# Reshaping a nanobody against a phage integrase domain

The surface this nanobody covered was mostly helical: a lysine-rich stretch near the start of the target chain, a second stretch bearing a tryptophan and some acidic side chains, and a short piece of loop. The target was a phage integrase central domain-containing protein from Orbaceae, possibly just one domain of it.

Target sequence: MSTFKKVATDWFKVKSSKGLIEITLKGIWNSLELHIFPYIGNSSIFKIKAKDFTKVMEPLRANGKLETIKRLCQRINEIMFML

Starting nanobody (VHH, 126 residues): EVQLQASGGGLVQAGGSLRLSCAASGRTLIFYDSAWFRQAPGKEREFVTAIKAITGRTSYTDSVKGRFTISRDNAKNTVYLEMNSLKPEDTAVYYCATIDLSYDYNLPDESDWEYWGQGTQVTVSS

Here is the predicted structure of the unmutated complex.
Amino acid sequence: MSTFKKVATDWFKVKSSKGLIEITLKGIWNSLELHIFPYIGNSSIFKIKAKDFTKVMEPLRANGKLETIKRLCQRINEIMFML
Amino acid sequence: EVQLQASGGGLVQAGGSLRLSCAASGRTLIFYDSAWFRQAPGKEREFVTAIKAITGRTSYTDSVKGRFTISRDNAKNTVYLEMNSLKPEDTAVYYCATIDLSYDYNLPDESDWEYWGQGTQVTVSS
């Protein structure tokens, strides 16, 4: 019903209205589409646990993408606070 | 809700070019993925091309790759289909469709798409 992707979309529409430049907005959405939505996008927002996010981050950690992980965690926290 | 108006069709000789437009009203297309489908006489409607909201990534059915280009102009709230090197088998009614970027869909499955335009006729003569 309320999937992670649906909540993230509502968050993104709000964030888009805050005067961020277009390339920043494209980068934010692209990172969610590449790294998050394929794994938990269709998951119920109320059933996602911390281990699910840790599991999704494993490929990024294995490739040394620590800044990408940091930014994604910040975005995920903001999305979850929309509830 | 989104209302879509497709235009720009017509009669053109093989090898020619046309540019179709799909103007949206009601809501901005910024948060919508957009697609073109087409329906030749006696055939089912088929996927032609799509462009994703935000990132602008495109997809094309094999038969139009290299000849057709989808694009969008957010300021005009319009999606375009530029068709070059047209062939008689491109003859069809062309439809534009959109869907909110929050939904999952399969590109060729027309039943997944949310809003549809009326269609514009493209006829390619030999």
């Amino acid at each position: 019903m309320s999937t992670f992707k649906k909540v993230a979309t509502d968050w993104f529409k709000v964030k888009s209205s805050k005067g961020l430049i277009e390339i920043t907005l494209k980068g934010i959405w692209n990172s969610l589409e590449l790294h998050i939505f394929p794994y938990i996008g269709n998951s119920s927002i109320f059933k996602i646990k911390a281990k699910d996010f840790t599991k999704v981050m494993e490929p990024l950690r294995a490739n040394g993408k620590l800044e990408t992980i940091k930014r994604l965690c910040q975005r995920i926290n903001e999305i979850m606070f929309m509830l | 809700e989104v209302q879509l108006q497709a235009s720009g069709g017509g009669l053109v000789q093989a090898g020619g070019s046309l540019r179709l437009s799909c103007a949206a009203s009601g809501r901005t297309l910024i948060f919508y993925d957009s697609a073109w489908f087409r329906q030749a006489p006696g055939k089912e409607r088929e996927f032609v091309t799509a462009i994703k909201a935000i990132t602008g990534r495109t997809s094309y059915t094999d038969s139009v790759k290299g000849r057709f280009t989808i694009s969008r102009d957010n300021a005009k709230n319009t999606v375009y289909l530029e068709m070059n090197s047209l062939k008689p088998e491109d003859t069809a009614v062309y439809y534009c469709a959109t869907i909110d970027l929050s939904y999952d869909y399969n590109l060729p499955d027309e039943s997944d798409w949310e809003y549809w335009g009326q269609g514009t006729q493209v006829t390619v003569s030999s």

Every structure and binding effect described here was predicted by computer, and none was measured. Residues are numbered sequentially along each chain, not by an antibody convention.

The binder initially reached the target with all three of its binding loops: F31 in CDR1, I54 and T55 in CDR2, and D100 through D104 in CDR3. A script chose the swaps and made each variant from the running best, beginning with the starting design.

1. D100N, in CDR3, made predicted binding much weaker. The binder's aspartate had formed a salt bridge with target K13, whereas the variant could not be placed on the target with confidence. Asparagine has nearly the same shape but no charge, which suggested that the charge mattered here.

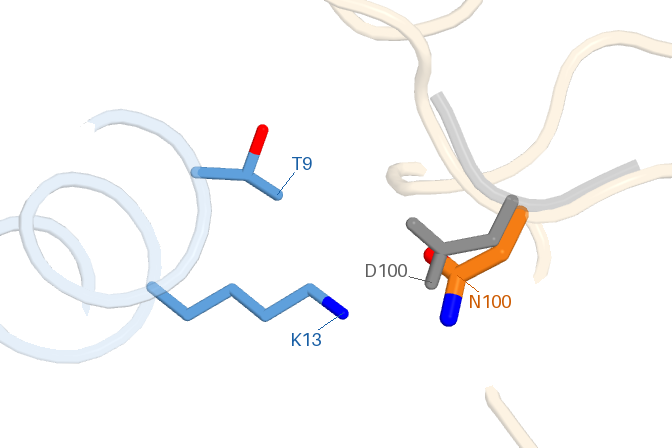
D100N beside target T9 and K13, with the variant overlaid on the earlier design's pose, the old side chain in gray, the new one in orange and target residues in blue. Only one of the repeated predictions is pictured each time, with dashes for its possible hydrogen bonds; only those that persist from model to model count as bonds in the text.

2. With S102D, also in CDR3, predicted affinity was far lower. The serine had rested against target K6 and T9, and no reliable binding mode emerged for its replacement. An acid might seem a natural partner for a lysine, but this spot may have suited only a small, neutral side chain.

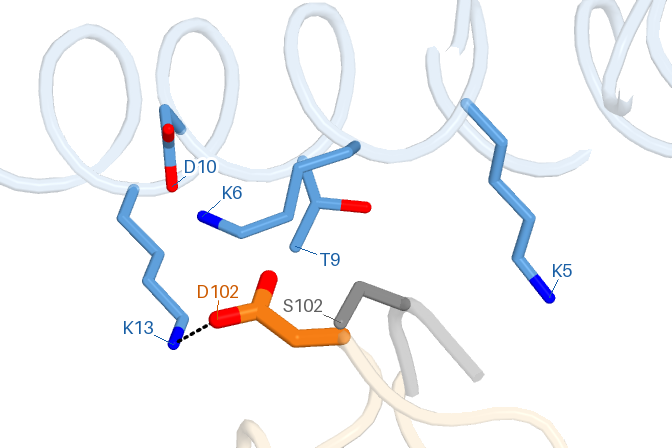
S102D among target K5, K6, T9, D10 and K13.

3. The CDR3 swap L101M was superior by the score and became the running best. Leucine had touched target T9 and W29. Methionine kept both, reached F12 as well, and came with a backbone hydrogen bond to K5. Its unbranched, flexible side chain probably fitted the aromatic patch more closely than the forked leucine had.

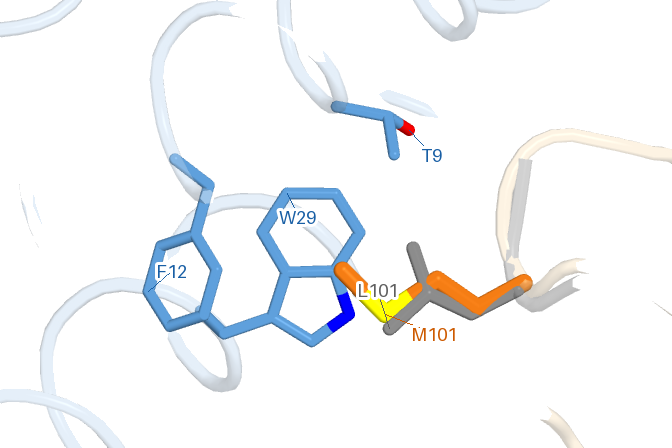
L101M with target T9, F12 and W29.

4. T55H and R57N, made together in CDR2, left predicted binding much weaker. The binder's T55 had leaned on target N30, while its R57 had made a hydrogen bond to N30 and a salt bridge with target E33. The variant had no dependable pose. Either the bulkier ring or the loss of a long, positive side chain could have been responsible.

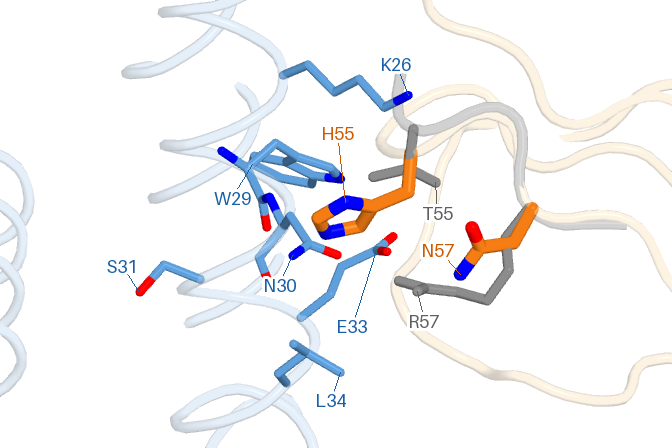
T55H and R57N overlaid on the earlier pose, near target K26, W29, N30, E33 and L34.

5. Another CDR2 pair, I54T and T55R, was far inferior by the score. The isoleucine had nestled against target F12, K26 and W29, with T55 beside target N30, and the new placement was too uncertain to read contacts from. The pair shrank a hydrophobic side chain and put a large charged one next to it, and this variant could not separate the two effects.

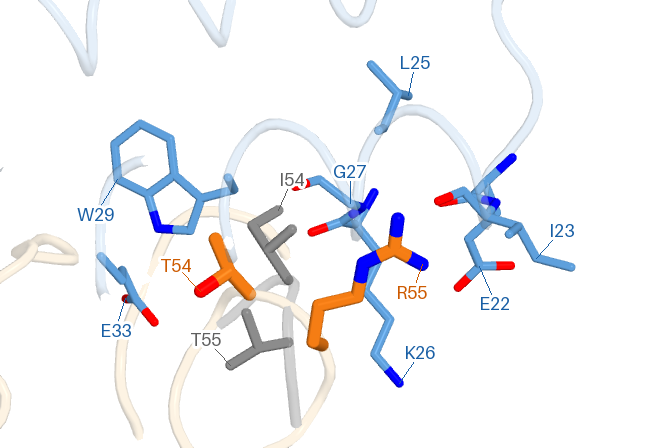
I54T and T55R overlaid on the earlier pose, near target E22, L25, K26, W29 and E33.

6. Predicted affinity was much lower with D100E. The salt bridge from binder D100 to target K13 gave way to a complex with no trustworthy arrangement, even though glutamate kept the negative charge. Taken with D100N, this suggested that the position needed both the charge and the short reach of aspartate.

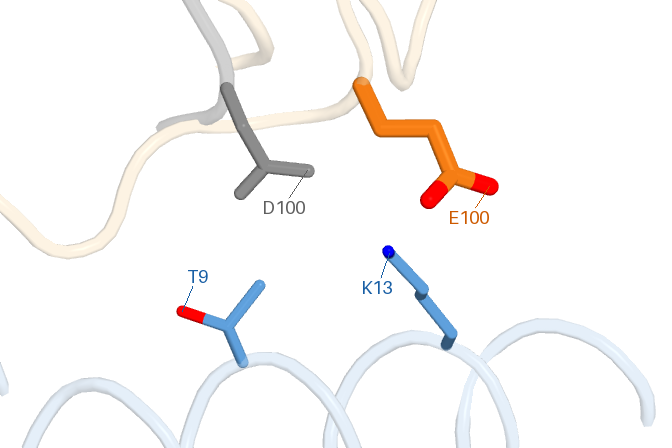
D100E with target T9 and K13.

7. D104I, in CDR3, left predicted binding about the same, and the running best stood. The aspartate's salt bridge with target K5 was replaced by isoleucine lying against K5 and N42. Lysine has a long hydrocarbon stem beneath its charge, so the new packing may have roughly repaid the lost ion pair.

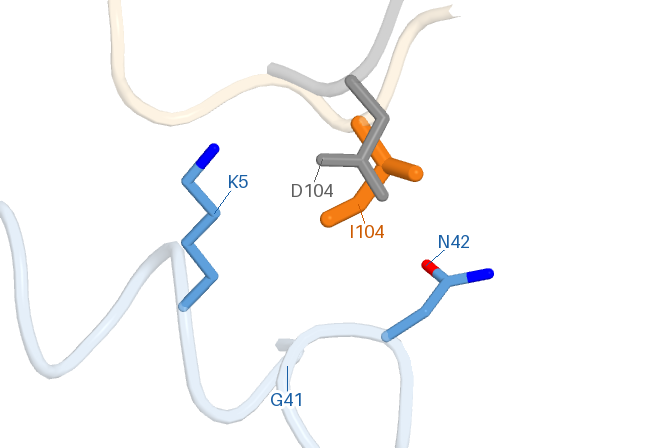
D104I beside target K5, G41 and N42.

8. I30R in CDR1 and Y103E in CDR3 together gave higher predicted affinity, and both were carried forward. The binder's I30 had made no lasting contact, but arginine formed a salt bridge with target E22. Where tyrosine had simply lain against target K6, glutamate formed a salt bridge with it and a backbone hydrogen bond to K5. A salt bridge from binder K52 to target E33 was lost. Both swaps matched a charge on the target, though neither was tested alone.

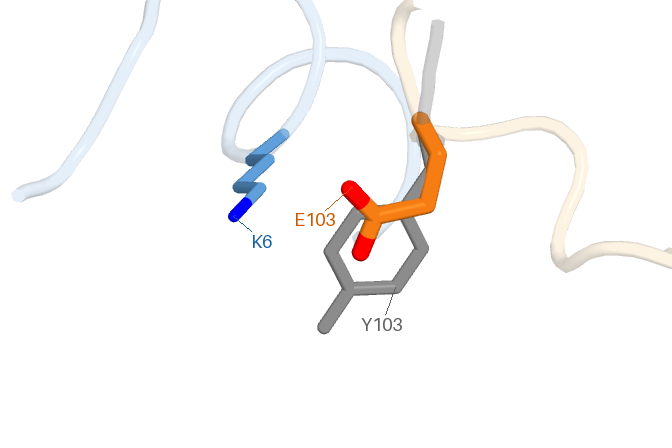
Y103E with target K6.

9. Combining T28N in CDR1 with M101P in CDR3 made the design far inferior by the score. The binder's T28 had no regular partner, while M101 had touched target T9, F12 and W29 and hydrogen-bonded to K5 through its backbone. No convincing pose remained. Proline was the likelier culprit, being short, rigid and without a backbone NH, but the pairing left that unproven.

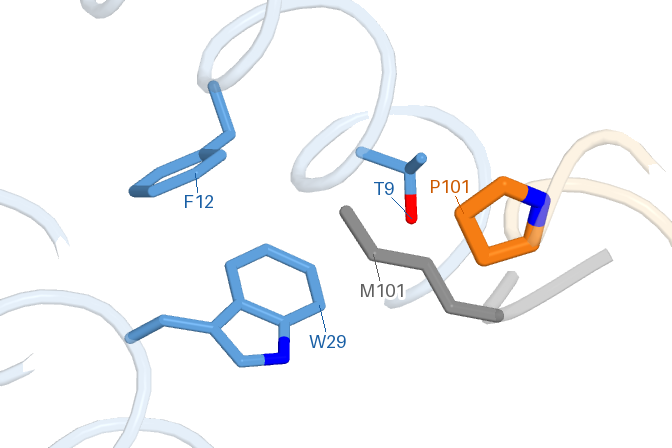
M101P near target T9, F12 and W29.

10. For T55P, predicted binding was much weaker. In the running best the threonine sat against target W29 and N30, whereas proline only grazed N30. Binder I54 gained contact with target K26 and binder D104 gained a salt bridge with K5, but these did not make up the difference. The proline ring may have bent CDR2 out of a close fit.

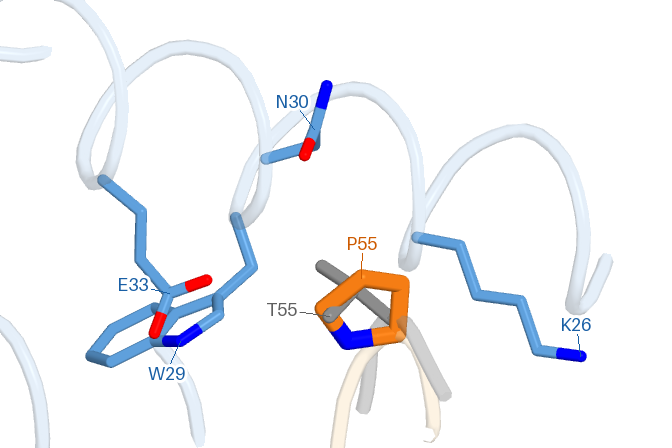
T55P with target K26, W29, N30 and E33.

11. On its own, I54T gave far lower predicted affinity. The isoleucine had been in contact with target F12 and W29, and with threonine the binder found no well-defined position. Threonine is branched in the same way but is smaller and carries a hydroxyl, so the aromatic patch appeared to need a properly hydrophobic partner.

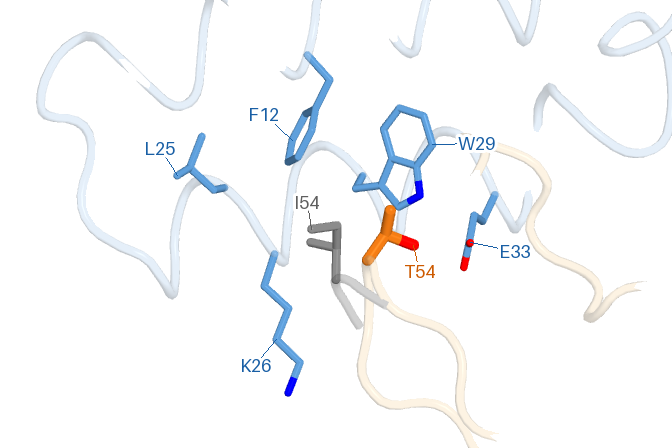
I54T overlaid on the earlier pose, near target F12, L25, K26, W29 and E33.

12. M101Y was inferior by the score, by a wide margin. Methionine had fitted against target T9, F12 and W29, with its backbone bonded to K5, while the tyrosine variant could not be reliably positioned. A site that had accepted leucine and preferred methionine probably had no room for a broad, stiff ring with a polar tip.

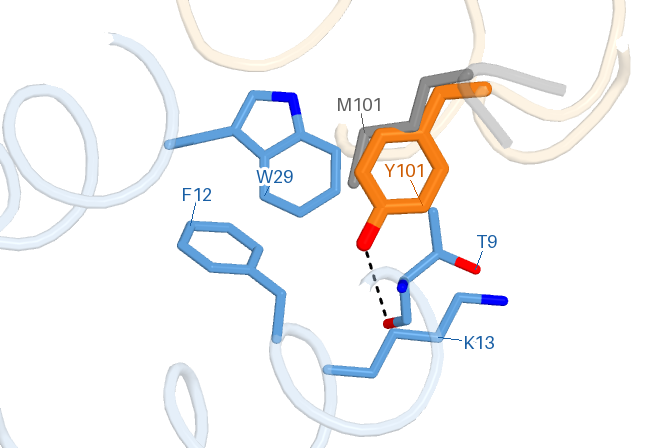
M101Y among target T9, F12, K13 and W29.

13. Predicted binding was weaker with F31S in CDR1 and D104N in CDR3. The binder's phenylalanine had covered target F12, K13 and S16, and serine held on to none of them. Where D104 had only touched target N42, asparagine touched K5 and N42 and made hydrogen bonds to N42 and the G41 backbone. Binder R57 also picked up target L34. However, binder R30 and D100 lost their salt bridges with E22 and K13, and M101 lost contact with F12. Removing the aromatic ring may have loosened that whole side of the interface, although the two swaps were not separated.

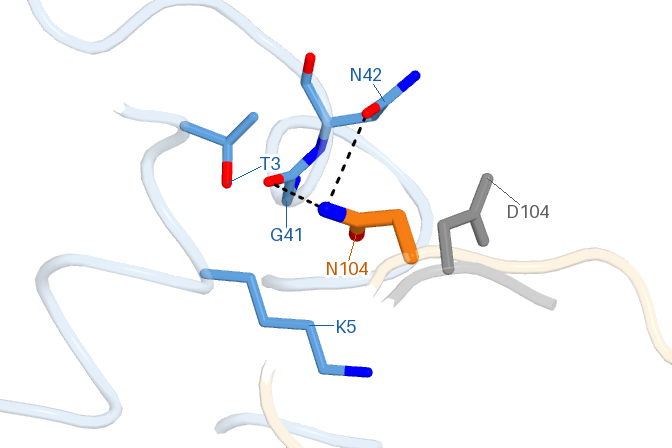
D104N with target T3, K5, G41 and N42.

14. I54R in CDR2 and S102W in CDR3 resulted in much lower predicted affinity. Before the swaps, binder I54 had met target F12 and W29, and binder S102 had met K6 and T9. Afterwards the binding mode was unresolved. A charge on the aromatic patch and a very large ring in place of serine were both plausible causes.

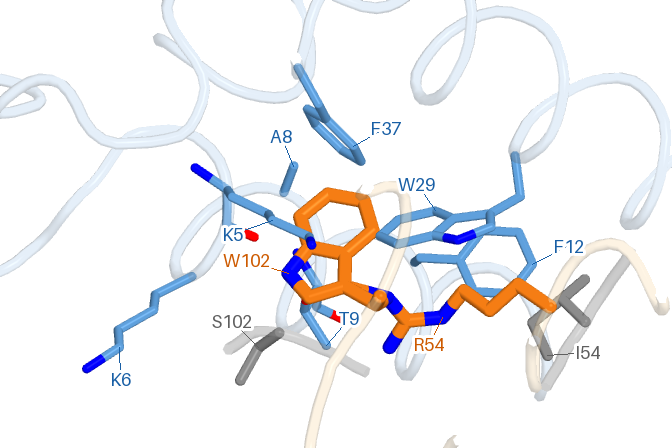
S102W and I54R overlaid on the earlier pose, near target K5, K6, T9, F12 and W29.

15. T55R alone made predicted binding far weaker. The threonine had been tucked against target W29 and N30, and the arginine variant yielded no credible pose. Alongside the histidine and proline variants, this suggested a closely fitted position with little tolerance for added bulk or a constrained backbone.

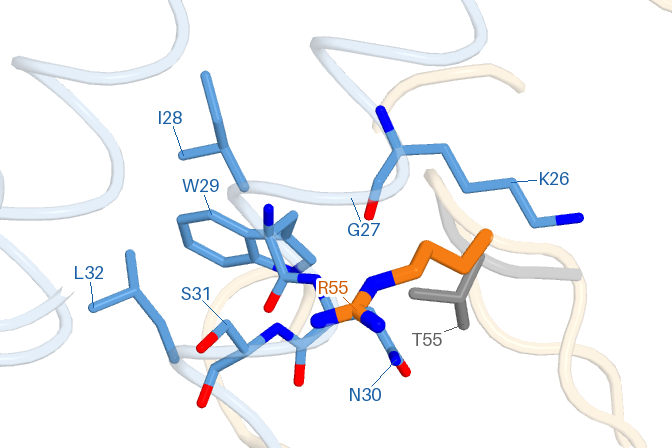
T55R overlaid on the earlier pose, near target K26, G27, W29, N30 and S31.

16. D104I, tried again on the current running best, was superior by the score and was kept. Aspartate and isoleucine both touched only target N42, so the contacts did not explain the gain. In variant 7 the same swap had sacrificed a salt bridge with target K5. With I30R and Y103E now in place, D104 no longer made that bridge, so there may have been less to lose.

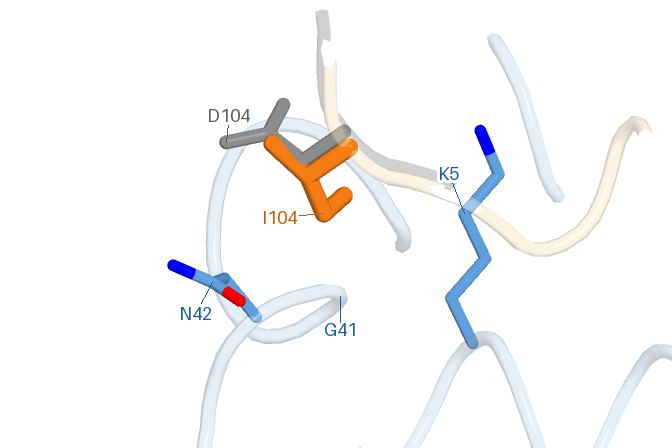
D104I next to target K5, G41 and N42.

17. Predicted affinity was essentially unchanged by S111N, which was not carried forward. Neither serine nor asparagine made a persistent contact from this part of CDR3, as might be expected for a mild polar swap away from the interface.

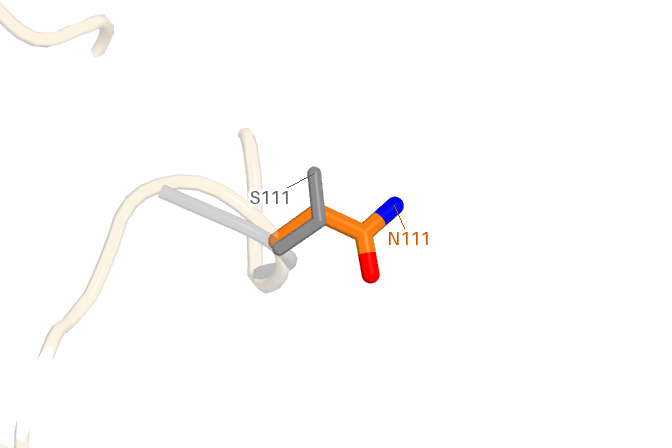
S111N, with no target residue close enough to be drawn.

18. With I104L, predicted binding was weaker. Both side chains lay against target N42, so the contacts offered no explanation. Isoleucine branches closer to the backbone than leucine does, which may have given the loop a more suitable shape.

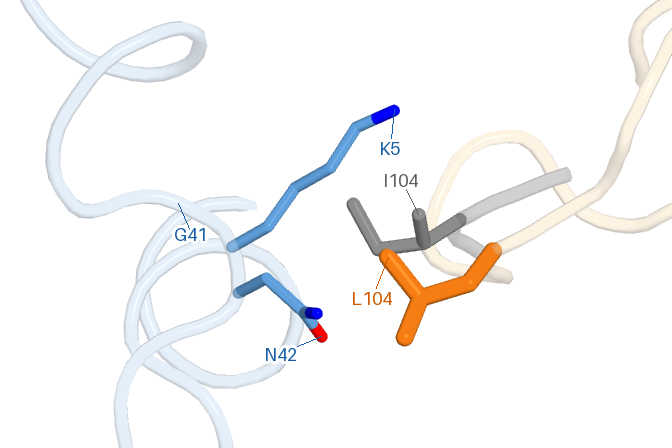
I104L beside target K5, G41 and N42.

19. D33E in CDR1 and W113Y in CDR3 were together far inferior by the score. Neither original residue had made a stable target contact, and the new tyrosine made none either. The binder's longer E33, however, came close to the target's own E33, pairing two negative charges. CDR3 contacts shifted too: E103 lost its backbone hydrogen bond to target K5 and I104 gained one while leaving N42, and binder Y105 touched K5 and hydrogen-bonded to T3. Binder K52 was no longer close to the like-charged K5. Repulsion between the glutamates was a reasonable suspect, but a role for W113Y could not be excluded.

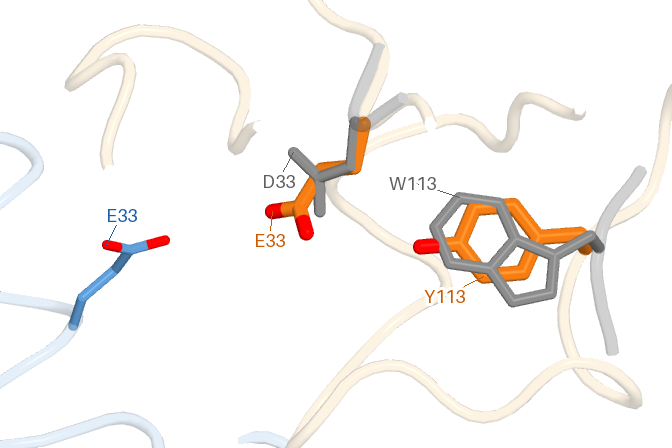
D33E and W113Y, with target E33.

The best design overall was variant 16, carrying I30R, L101M, Y103E and D104I. Its predicted binding was much stronger than that of the starting design, and its interface was modelled with moderate confidence.

Final nanobody: EVQLQASGGGLVQAGGSLRLSCAASGRTLRFYDSAWFRQAPGKEREFVTAIKAITGRTSYTDSVKGRFTISRDNAKNTVYLEMNSLKPEDTAVYYCATIDMSEIYNLPDESDWEYWGQGTQVTVSS

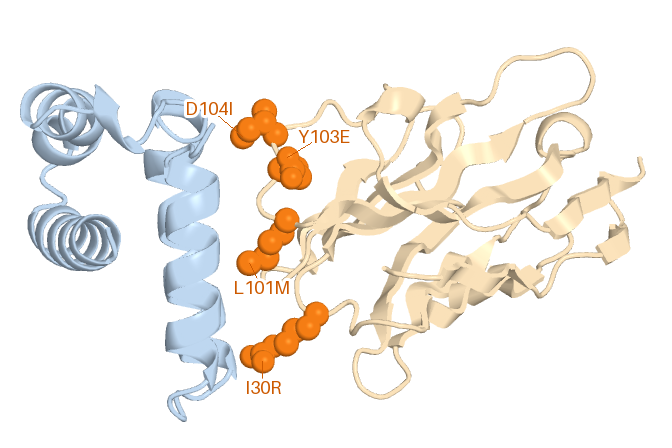
The whole final complex, with the target in pale blue, the binder in pale orange and the side chains that differ from the start as orange spheres.

For this target, the predictions favored a hydrophobic center surrounded by matched charges. Target F12 and W29 were covered by the binder's I54 and flexible M101, with binder F31 against F12 and K13. Around them, binder D100 paired with target K13, E103 with K6, R30 with E22, and R57 and K52 with target E33. Position 100 called for aspartate specifically, while the evidence for R30, F31, R57 and E103 came from paired swaps and was less direct. The compact, neutral T55 and S102 suited their places against target N30 and against K6 and T9. At position 104, beside target N42, isoleucine was favored over leucine, and over aspartate once the other swaps were present.

The predictions argued against a polar side chain at binder position 54, an aromatic ring at 101, proline or extra bulk at 55, and an acid at 102. More tentatively, they discouraged proline at 101, a large ring at 102, removing the ring at 31, and extending an acid toward target E33.